Biochemist: The target is poly [ADP-ribose] polymerase from Percomorphaceae.

Target sequence: VKGTDFSSYQKPNSERYVMYHGTTRKNAQSIMASGFRQSAGGMLGRGVYLSRDLQKASRYPLNYPDWDKVVLKVVVNVGEVVVINYQHHPLQKTWHDAGYDTAWVPPNCGMVRSGLEENCVWDPNRIQIIKAIEPQPVPHGYGAYGYK

Starting minibinder: QFSAAFLLILRLLLEAPSDRAFDRVWDLSLTVTFTPEEKAALVSVHFPNFARSRARKAARRAQGLPPDDDQ

Predicted structure:
Amino acid sequence: VKGTDFSSYQKPNSERYVMYHGTTRKNAQSIMASGFRQSAGGMLGRGVYLSRDLQKASRYPLNYPDWDKVVLKVVVNVGEVVVINYQHHPLQKTWHDAGYDTAWVPPNCGMVRSGLEENCVWDPNRIQIIKAIEPQPVPHGYGAYGYK
Amino acid sequence: QFSAAFLLILRLLLEAPSDRAFDRVWDLSLTVTFTPEEKAALVSVHFPNFARSRARKAARRAQGLPPDDDQ
């Protein structure tokens, strides 16, 4: 399993990865019908935020009841990937202008309180939406629960 | 206007006898290009099925039964 060692994250241009997006029922239906839209912003700037970690995706959106949460399973052609592993990285919000298709925050790099990985994909056309699935419960020991 | 492929896939989804059968047809549908109207219609079938499956599994868990994925 490559999710436990970020140094094994391979990024050949043709590589495709299963990723997940946690959202509400209403948003999931809209996304499946019409596709993702770039967020206006975020820690890595504009793009579509996805995680290879199903447990992380299952927590989102935060502060919503479990019955309203849906996880979208997707496959992403990640293209050229840049690693953003600290705050104020020179490319943190400009990685796409520098020629990258995906920005990746590795797990446990000190950039996110949860320690969980995150991907920001610039072009929604790189993302194939597969299906809606149930969120998984967060197992004890995968991270702090109680982040309310 | 709806293509023959769309109408067949829609029928198979609506008539699927189990979650497994539904998922197989759904996965097949991902290999076909649909118009926006056709895609919206297929999505409108997916979510009620997803909700029904979730509710059934939750009810079984509340009764102490194993998950049931067949009729």
């Amino acid at each position: 399993v490559k999710g436990t060692d970020f140094s094994s994250y391979q990024k050949p241009n043709s590589e495709r990865y299963v990723m997940y997006h946690g959202t509400t029922r209403k948003n999931a239906q809209s996304i499946m019908a019409s596709g993702f839209r770039q967020s206006a912003g975020g820690m890595l700037g504009r793009g579509v935020y996805l995680s290879r970690d199903l447990q992380k995706a299952s927590r989102y959106p935060l502060n919503y009841p479990d019955w309203d949460k849906v996880v979208l399973k997707v496959v992403v052609n990640v293209g050229e990937v840049v690693v953003i592993n600290y705050q104020h990285h020179p490319l943190q919000k400009t990685w796409h202008d520098a020629g990258y298709d995906t920005a990746w925050v590795p797990p446990n790099c000190g950039m996110v309180r949860s320690g969980l990985e995150e991907n920001c994909v610039w072009d929604p056309n790189r993302i194939q939406i597969i299906k809606a699935i149930e969120p998984q419960p967060v197992p004890h020991g995968y991270g702090a629960y109680g982040y309310k | 206007q709806f293509s023959a492929a769309f109408l067949l896939i829609l029928r198979l989804l609506l008539e699927a006898p189990s979650d497994r059968a539904f998922d197989r047809v759904w996965d097949l549908s991902l290999t076909v290009t649909f118009t926006p109207e056709e895609k919206a219609a297929l999505v409108s079938v997916h979510f009620p099925n997803f909700a029904r499956s979730r509710a059934r599994k939750a009810a079984r868990r509340a009764q102490g039964l194993p998950p049931d994925d067949d009729q």

Structural biologist: All the structures and effects we discuss are computed predictions, plausible but not verified by measurement.

Biochemist: The first variant has Q1->G in a binder loop and A51->D in helix 3. Neither original residue keeps in contact with the target. What happens?

Structural biologist: It is predicted to bind more tightly and becomes the reference, the design we build on and compare against. G1 stays free, while D51 forms a salt bridge with target R25, and binder F47 now also rests against that arginine. The charge pair is the likely reason, though the mutations come together.

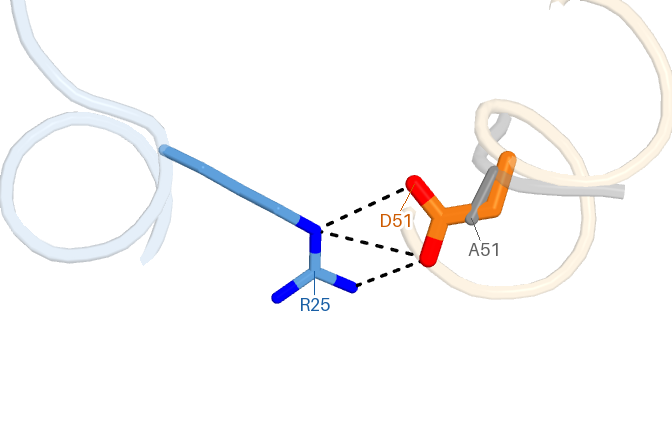
A51->D beside target R25, with the old side chain gray, the new one orange and the target blue. Only one of the repeated predictions is pictured each time, with dashes for its possible hydrogen bonds; the discussion ignores those that don't recur across predictions.

Biochemist: What about L30->Y with R54->S? L30, in helix 2, lies against target I130. R54, in helix 3, hydrogen-bonds to the target backbone at W67 and K69 and touches E134.

Structural biologist: Predicted binding is far weaker. Y30 finds target Q128 and I129, but S54 only grazes E134. The binder shifts, losing the hydrogen bond from W26 to target I130 and the salt bridge from D27 to target K131. Serine probably lacks arginine's reach, and the larger tyrosine may help displace helix 2.

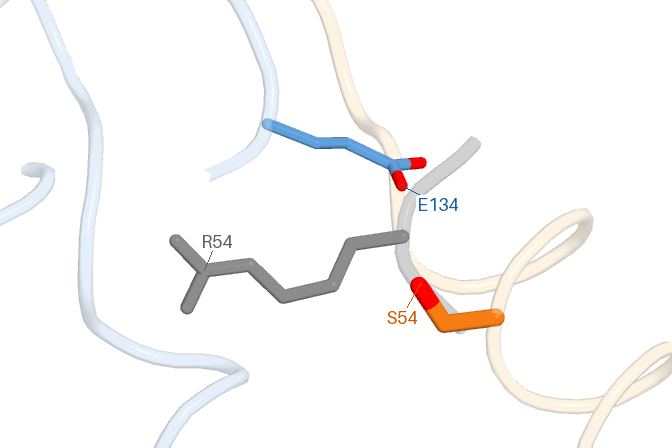
R54->S near target E134, with the old binder laid onto the new pose.

Biochemist: And H46->F alone? This helix 3 histidine contacts target M32 and K131 and hydrogen-bonds to the backbone of A132.

Structural biologist: That is predicted to boost binding, so F46 joins the reference. It gives up the hydrogen bond but packs against all three residues. A larger, nonpolar ring probably suits a patch made of methionine, alanine and the hydrocarbon stretch of lysine.

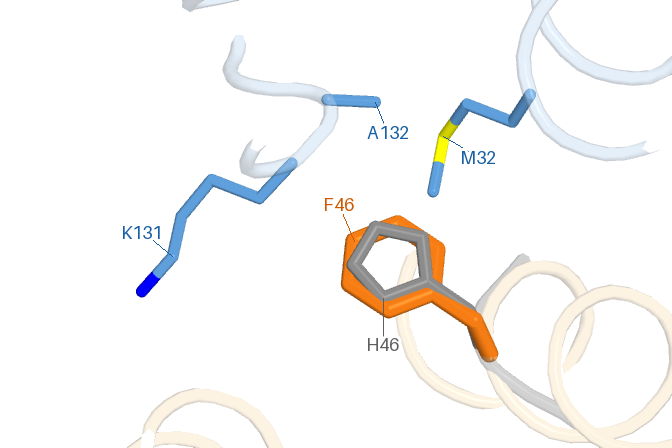
H46->F with target M32, K131 and A132.

Biochemist: Suppose we combine K39->M and F46->V, both in helix 3. K39 just brushes target M32 and A33, while F46 covers that patch.

Structural biologist: The variant is predicted to bind much worse. It has no reliable placement on the target, so I can't describe new contacts. Valine is short and less comfortable in a helix, which could explain the loss, but K39->M may contribute.

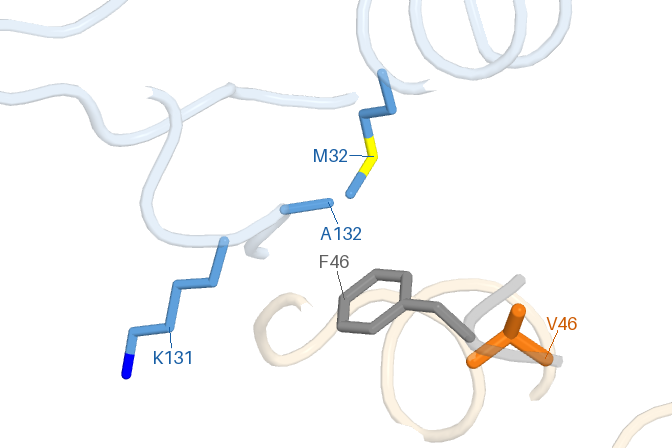
F46->V with target M32, K131 and A132.

Biochemist: How do F46->Y and F47->M fare? F46 touches target M32, K131 and A132, and its neighbor F47 touches target R25, A28, Q29, M32 and A132.

Structural biologist: Together they are predicted to bind better, and both carry forward. Y46 keeps the ring's contacts and adds a hydrogen bond to the target's A132 backbone. M47 lies along target R25, Q29 and M32. The backbone of binder L30 gains a hydrogen bond to target Q128, although binder W26 and D27 let go of K131. Tyrosine seems to combine packing with polar bonding, and flexible methionine may fit more easily beside it.

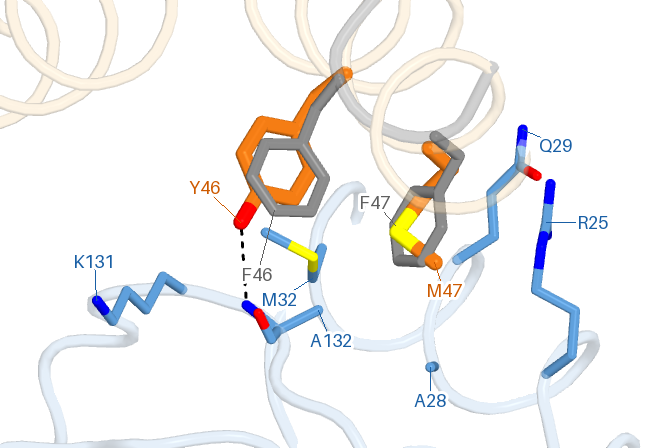
F46->Y and F47->M among target R25, A28, Q29, M32, K131 and A132.

Biochemist: Take W26->F with V43->Y. W26, in helix 2, touches target M32 and hydrogen-bonds to the I130 backbone. V43, in helix 3, sits against target Q29, M32 and A33.

Structural biologist: They are predicted to diminish binding sharply. F26 hardly reaches I130, and Y43 retains only M32. Phenylalanine lacks the ring NH that tryptophan uses as a hydrogen bond donor, and tyrosine may be too bulky for valine's place against the target helix.

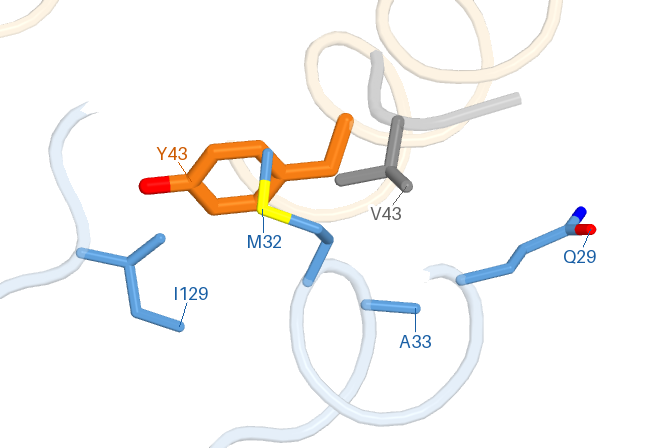
V43->Y with target Q29, M32, A33 and I129.

Biochemist: What if W26->F comes with Y46->I? That replaces the side chains bonded to the target backbone at I130 and A132.

Structural biologist: This variant is predicted to bind far more weakly. F26 contacts target I130 and K131, I46 keeps only M32, and both hydrogen bonds disappear. A new salt bridge from binder D23 to target K131 apparently can't make up for those bonds and the ring packing at 46.

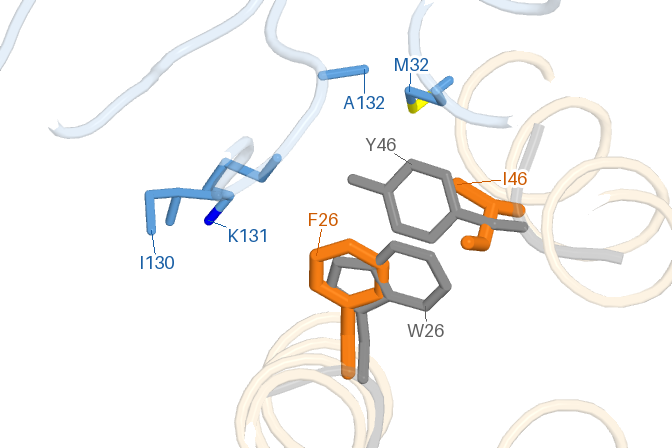
Y46->I and W26->F with target M32, I130, K131 and A132.

Biochemist: What does S44->L do? The serine, in helix 3, makes only glancing contact with target Q29.

Structural biologist: Predicted binding is about the same, and the reference keeps serine. Leucine also just skims Q29, so its extra nonpolar surface probably finds little to cover.

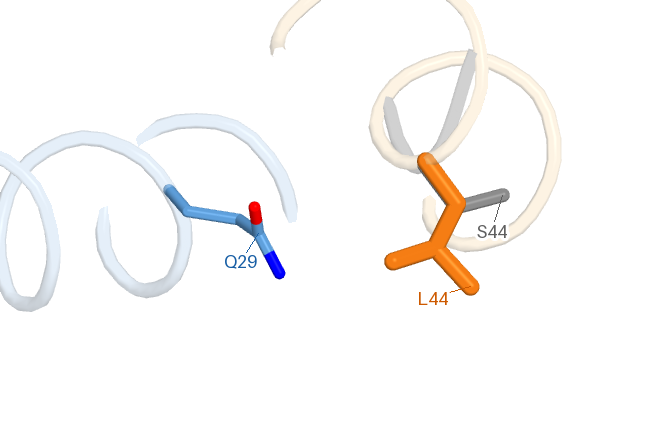
S44->L near target Q29.

Biochemist: Consider L28->K and M47->F. L28, in helix 2, has no lasting target contact, while M47 meets target R25, Q29 and M32.

Structural biologist: The pair is predicted to bind much worse, with no dependable bound arrangement, so contacts can't explain it. Lysine might disturb the binder's own packing, or phenylalanine might fit poorly beside Y46.

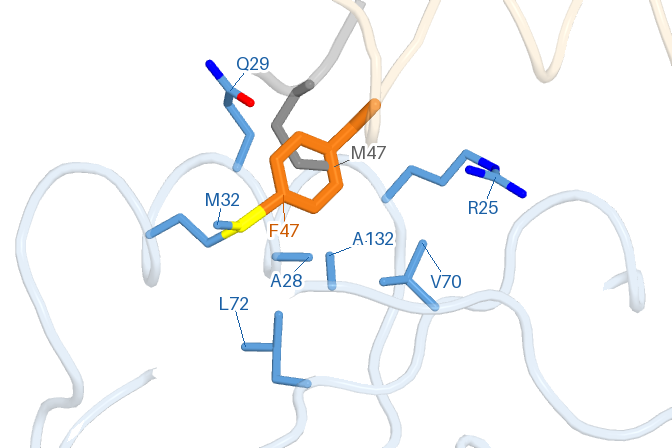
M47->F with target R25, A28, Q29, M32, V70, L72 and A132.

Biochemist: And K39->D with A40->L? Both original helix 3 residues lightly touch target A33, and K39 also brushes M32.

Structural biologist: Binding is predicted to be far weaker, and the binder's position is again uncertain. A carboxylate near nonpolar residues could be costly, as could extra bulk in alanine's place, but those are guesses.

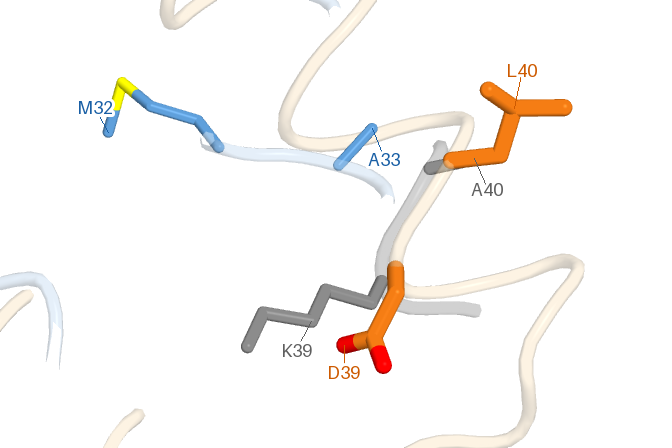
A40->L and K39->D near target M32 and A33, with the variant laid onto the earlier design's pose.

Biochemist: How about W26->F with R54->F? W26 bonds to the target backbone at I130, and R54 does so at W67 and K69.

Structural biologist: These are predicted to diminish binding greatly. F26 rests on target M32 and F54 on target W67 and E134, but neither side chain can donate a hydrogen bond. Packing alone seems a poor substitute where the target offers exposed backbone, though I can't divide the cost between the two.

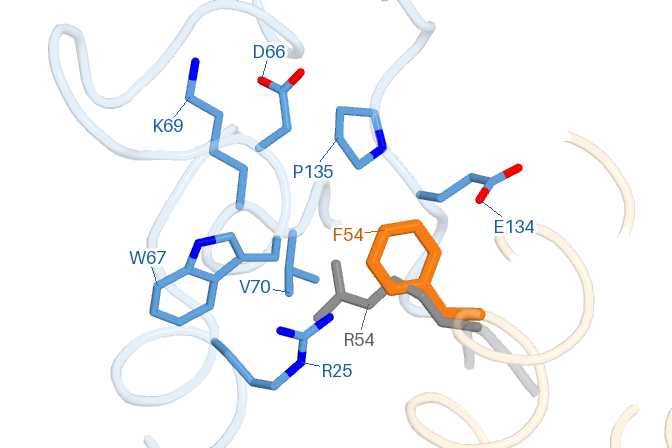
R54->F with target R25, D66, W67, K69, V70, E134 and P135.

Biochemist: What happens with G1->Q and M47->F, both starting residues? G1 makes no stable contact, and M47 lies along target R25, Q29 and M32.

Structural biologist: The variant is predicted to bind worse. Q1 stays free, and F47 adds target A28 and A132 to methionine's contacts. However, binder Y46 loses target K131, and L30 loses its bond to target Q128. The rigid ring may disturb the surrounding fit, so touching more residues need not help. An effect from position 1 isn't excluded.

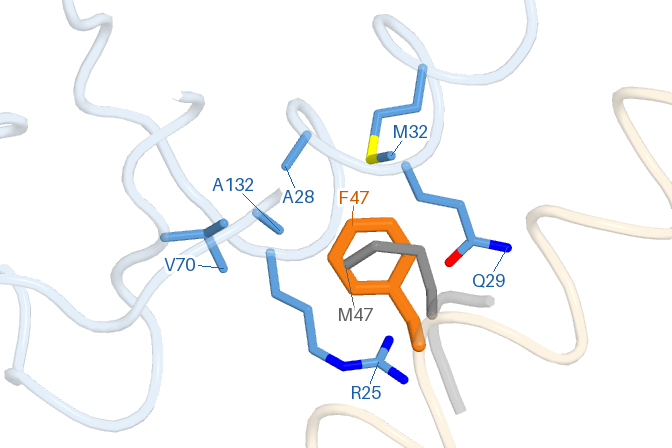
M47->F with target R25, A28, Q29, M32, V70 and A132.

Biochemist: Now Y46->S and F50->E. Y46 covers target M32, K131 and A132, and F50, one helical turn along, covers target V70, A132, I133 and E134.

Structural biologist: Much weaker binding is predicted. S46 only grazes target M32 and A132, E50 scarcely reaches target R25, and the binder shifts. Losing both rings probably hollows out the nonpolar center of the interface, and target E134 may repel the new glutamate.

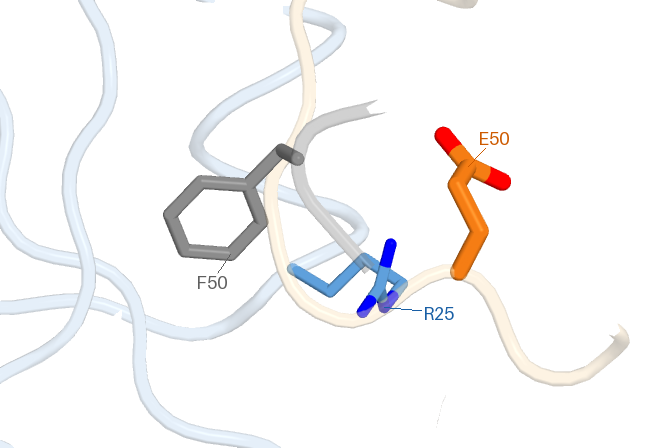
F50->E near target R25, with the old binder laid onto the new pose.

Biochemist: What of K39->I with D51->Q? K39 skims target M32 and A33, while D51 lies against target R25 and forms the salt bridge.

Structural biologist: This one is predicted to bind more weakly. I39 settles against A33 and Q51 still touches R25, but the salt bridge is gone, as is binder M47's contact with that arginine. It suggests the negative charge matters, although position 39 changes too.

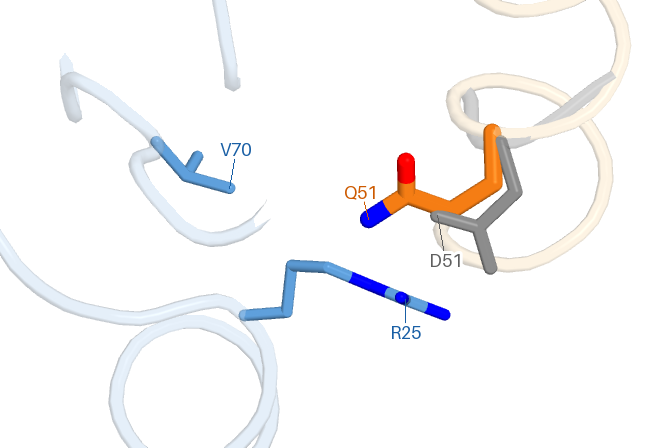
D51->Q with target R25 and V70.

Biochemist: And P48->D? That helix 3 proline makes only slight contact with target R25.

Structural biologist: Predicted binding is essentially unchanged, so proline stays. D48 remains at the fringe of R25 without forming a salt bridge, so an opposite charge apparently needs the right placement. Binder L30's bond to target Q128 also drops out, which suggests that bond matters little.

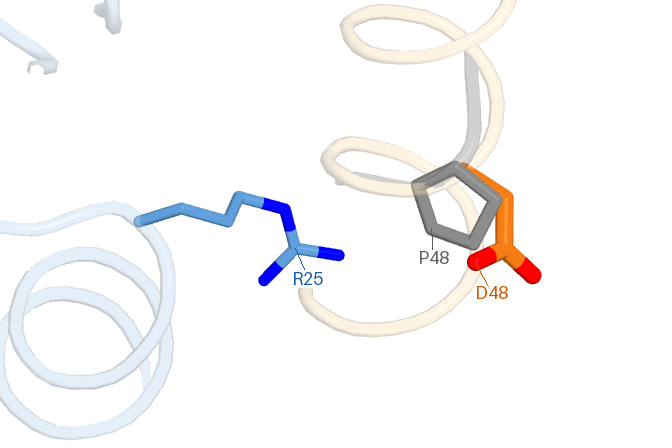
P48->D near target R25.

Biochemist: What about A40->E and D51->P? A40 brushes target A33, and D51 pairs with target R25.

Structural biologist: The variant is predicted to bind far worse, and no trustworthy complex emerges. Proline can't form the salt bridge and may distort helix 3, since it lacks a backbone NH. The larger, charged residue at 40 could add to the cost.

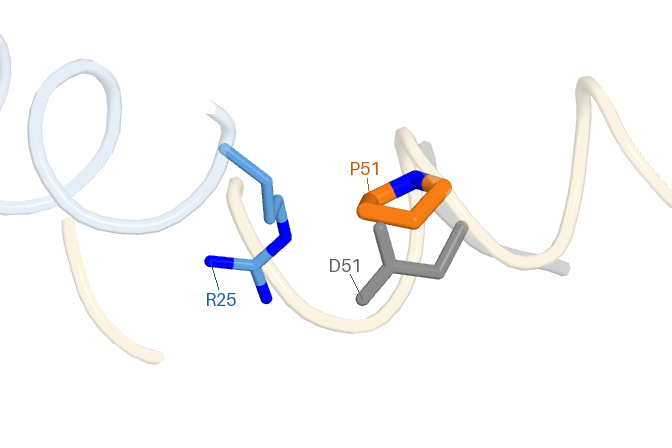
D51->P near target R25, with the variant laid onto the earlier design's pose.

Biochemist: Suppose we make Y46->W and P48->Y. Y46 contacts target M32, K131 and A132, bonding to the A132 backbone, and P48 grazes target R25.

Structural biologist: That is predicted to diminish binding substantially. W46 touches the same residues without the hydrogen bond, Y48 finds no lasting partner, and binder M47 loses target M32. Tryptophan may be too large to sit well beside M47, though the tyrosine at 48 could also alter the helix.

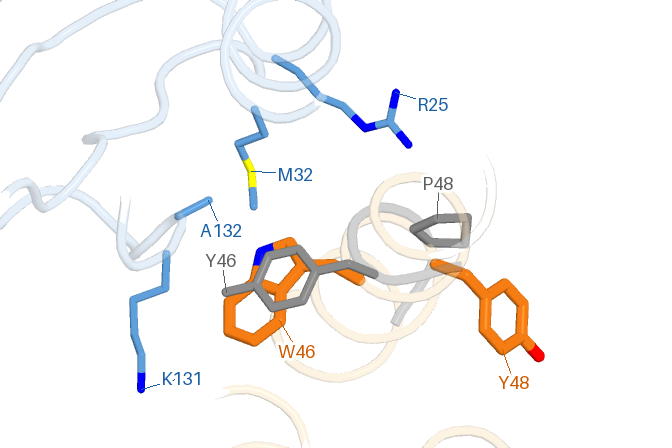
Y46->W and P48->Y with target R25, M32, K131 and A132.

Biochemist: How does P48->G with F50->S compare? P48 is at the edge of target R25, while F50 spans target V70 and A132 through E134.

Structural biologist: It is predicted to bind much more weakly. Neither new residue holds on to the target, and binder M47 and D51 lose some packing. Removing the ring is the likeliest cause, though glycine may also loosen the helix.

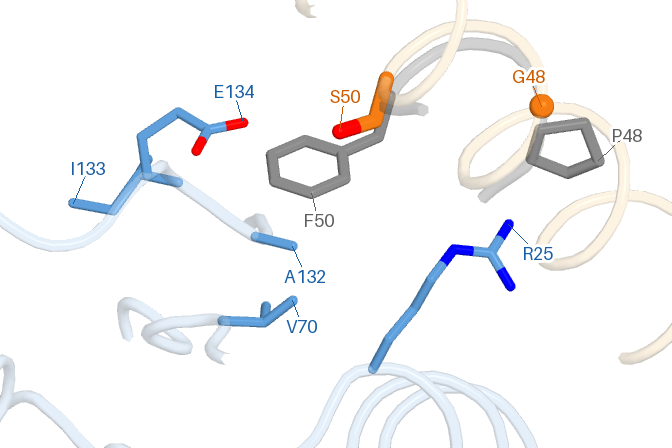
F50->S and P48->G with target R25, V70, A132, I133 and E134.

Biochemist: And D27->E, in helix 2? In the reference, D27 has no persistent target contact.

Structural biologist: It is predicted to bind about as well, and the reference stands. E27 finds no steady partner either, so the extra length seems to offer nothing. Binder L30's bond to target Q128 again disappears without evident cost.

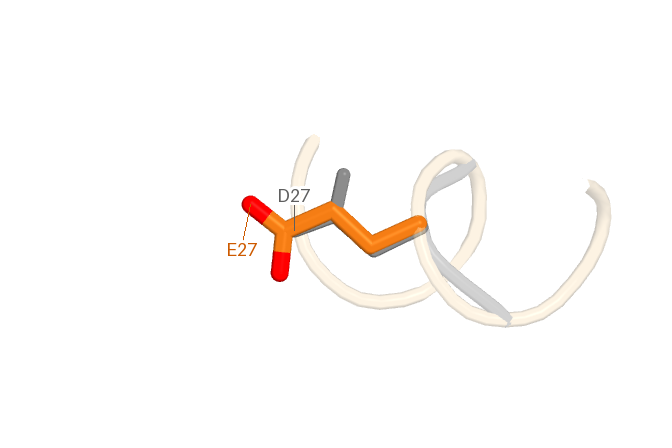
D27->E, with no target residue close enough to be drawn.

Biochemist: Which design is best overall?

Structural biologist: The one carrying Q1->G, H46->Y, F47->M and A51->D. It is predicted to bind far more tightly than the start, with a confidently modelled interface.

Its sequence: GFSAAFLLILRLLLEAPSDRAFDRVWDLSLTVTFTPEEKAALVSVYMPNFDRSRARKAARRAQGLPPDDDQ

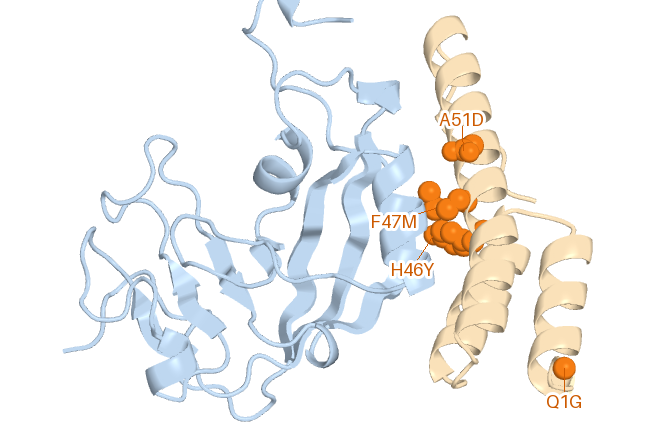
The final complex, with the target pale blue, the binder pale orange and the side chains that differ from the start as orange spheres.

Biochemist: So what does this target want from a binder?

Structural biologist: The predictions favor a nonpolar center covering the target helix around M32 and the strand around A132. Binder helix 3 supplies it with a compact valine at 43, an aromatic ring at 46, a flexible methionine at 47 and a phenylalanine at 50. At 46, phenylalanine is favored over histidine, and the best design uses tyrosine, which also bonds to the target backbone. Helix 2 adds L30 against target I130.

Around that center, they favor well-placed polar groups: tryptophan at 26 to bond with the target's I130 backbone, arginine at 54 to reach its W67 and K69 backbone, and aspartate at 51 to pair with its R25. Binder R61 also forms a salt bridge with target E134, though no variant tests it.

They disfavor variants that trade the rings at 46 or 50 for small or charged residues, put tryptophan at 46, add bulk at 40 or 43, strip the donors from 26 or 54, or remove the charge at 51. Those warnings come from paired mutations, so each position's share is inferred. The single changes at 27, 44 and 48, on the margins of the interface, leave predicted binding about where it is.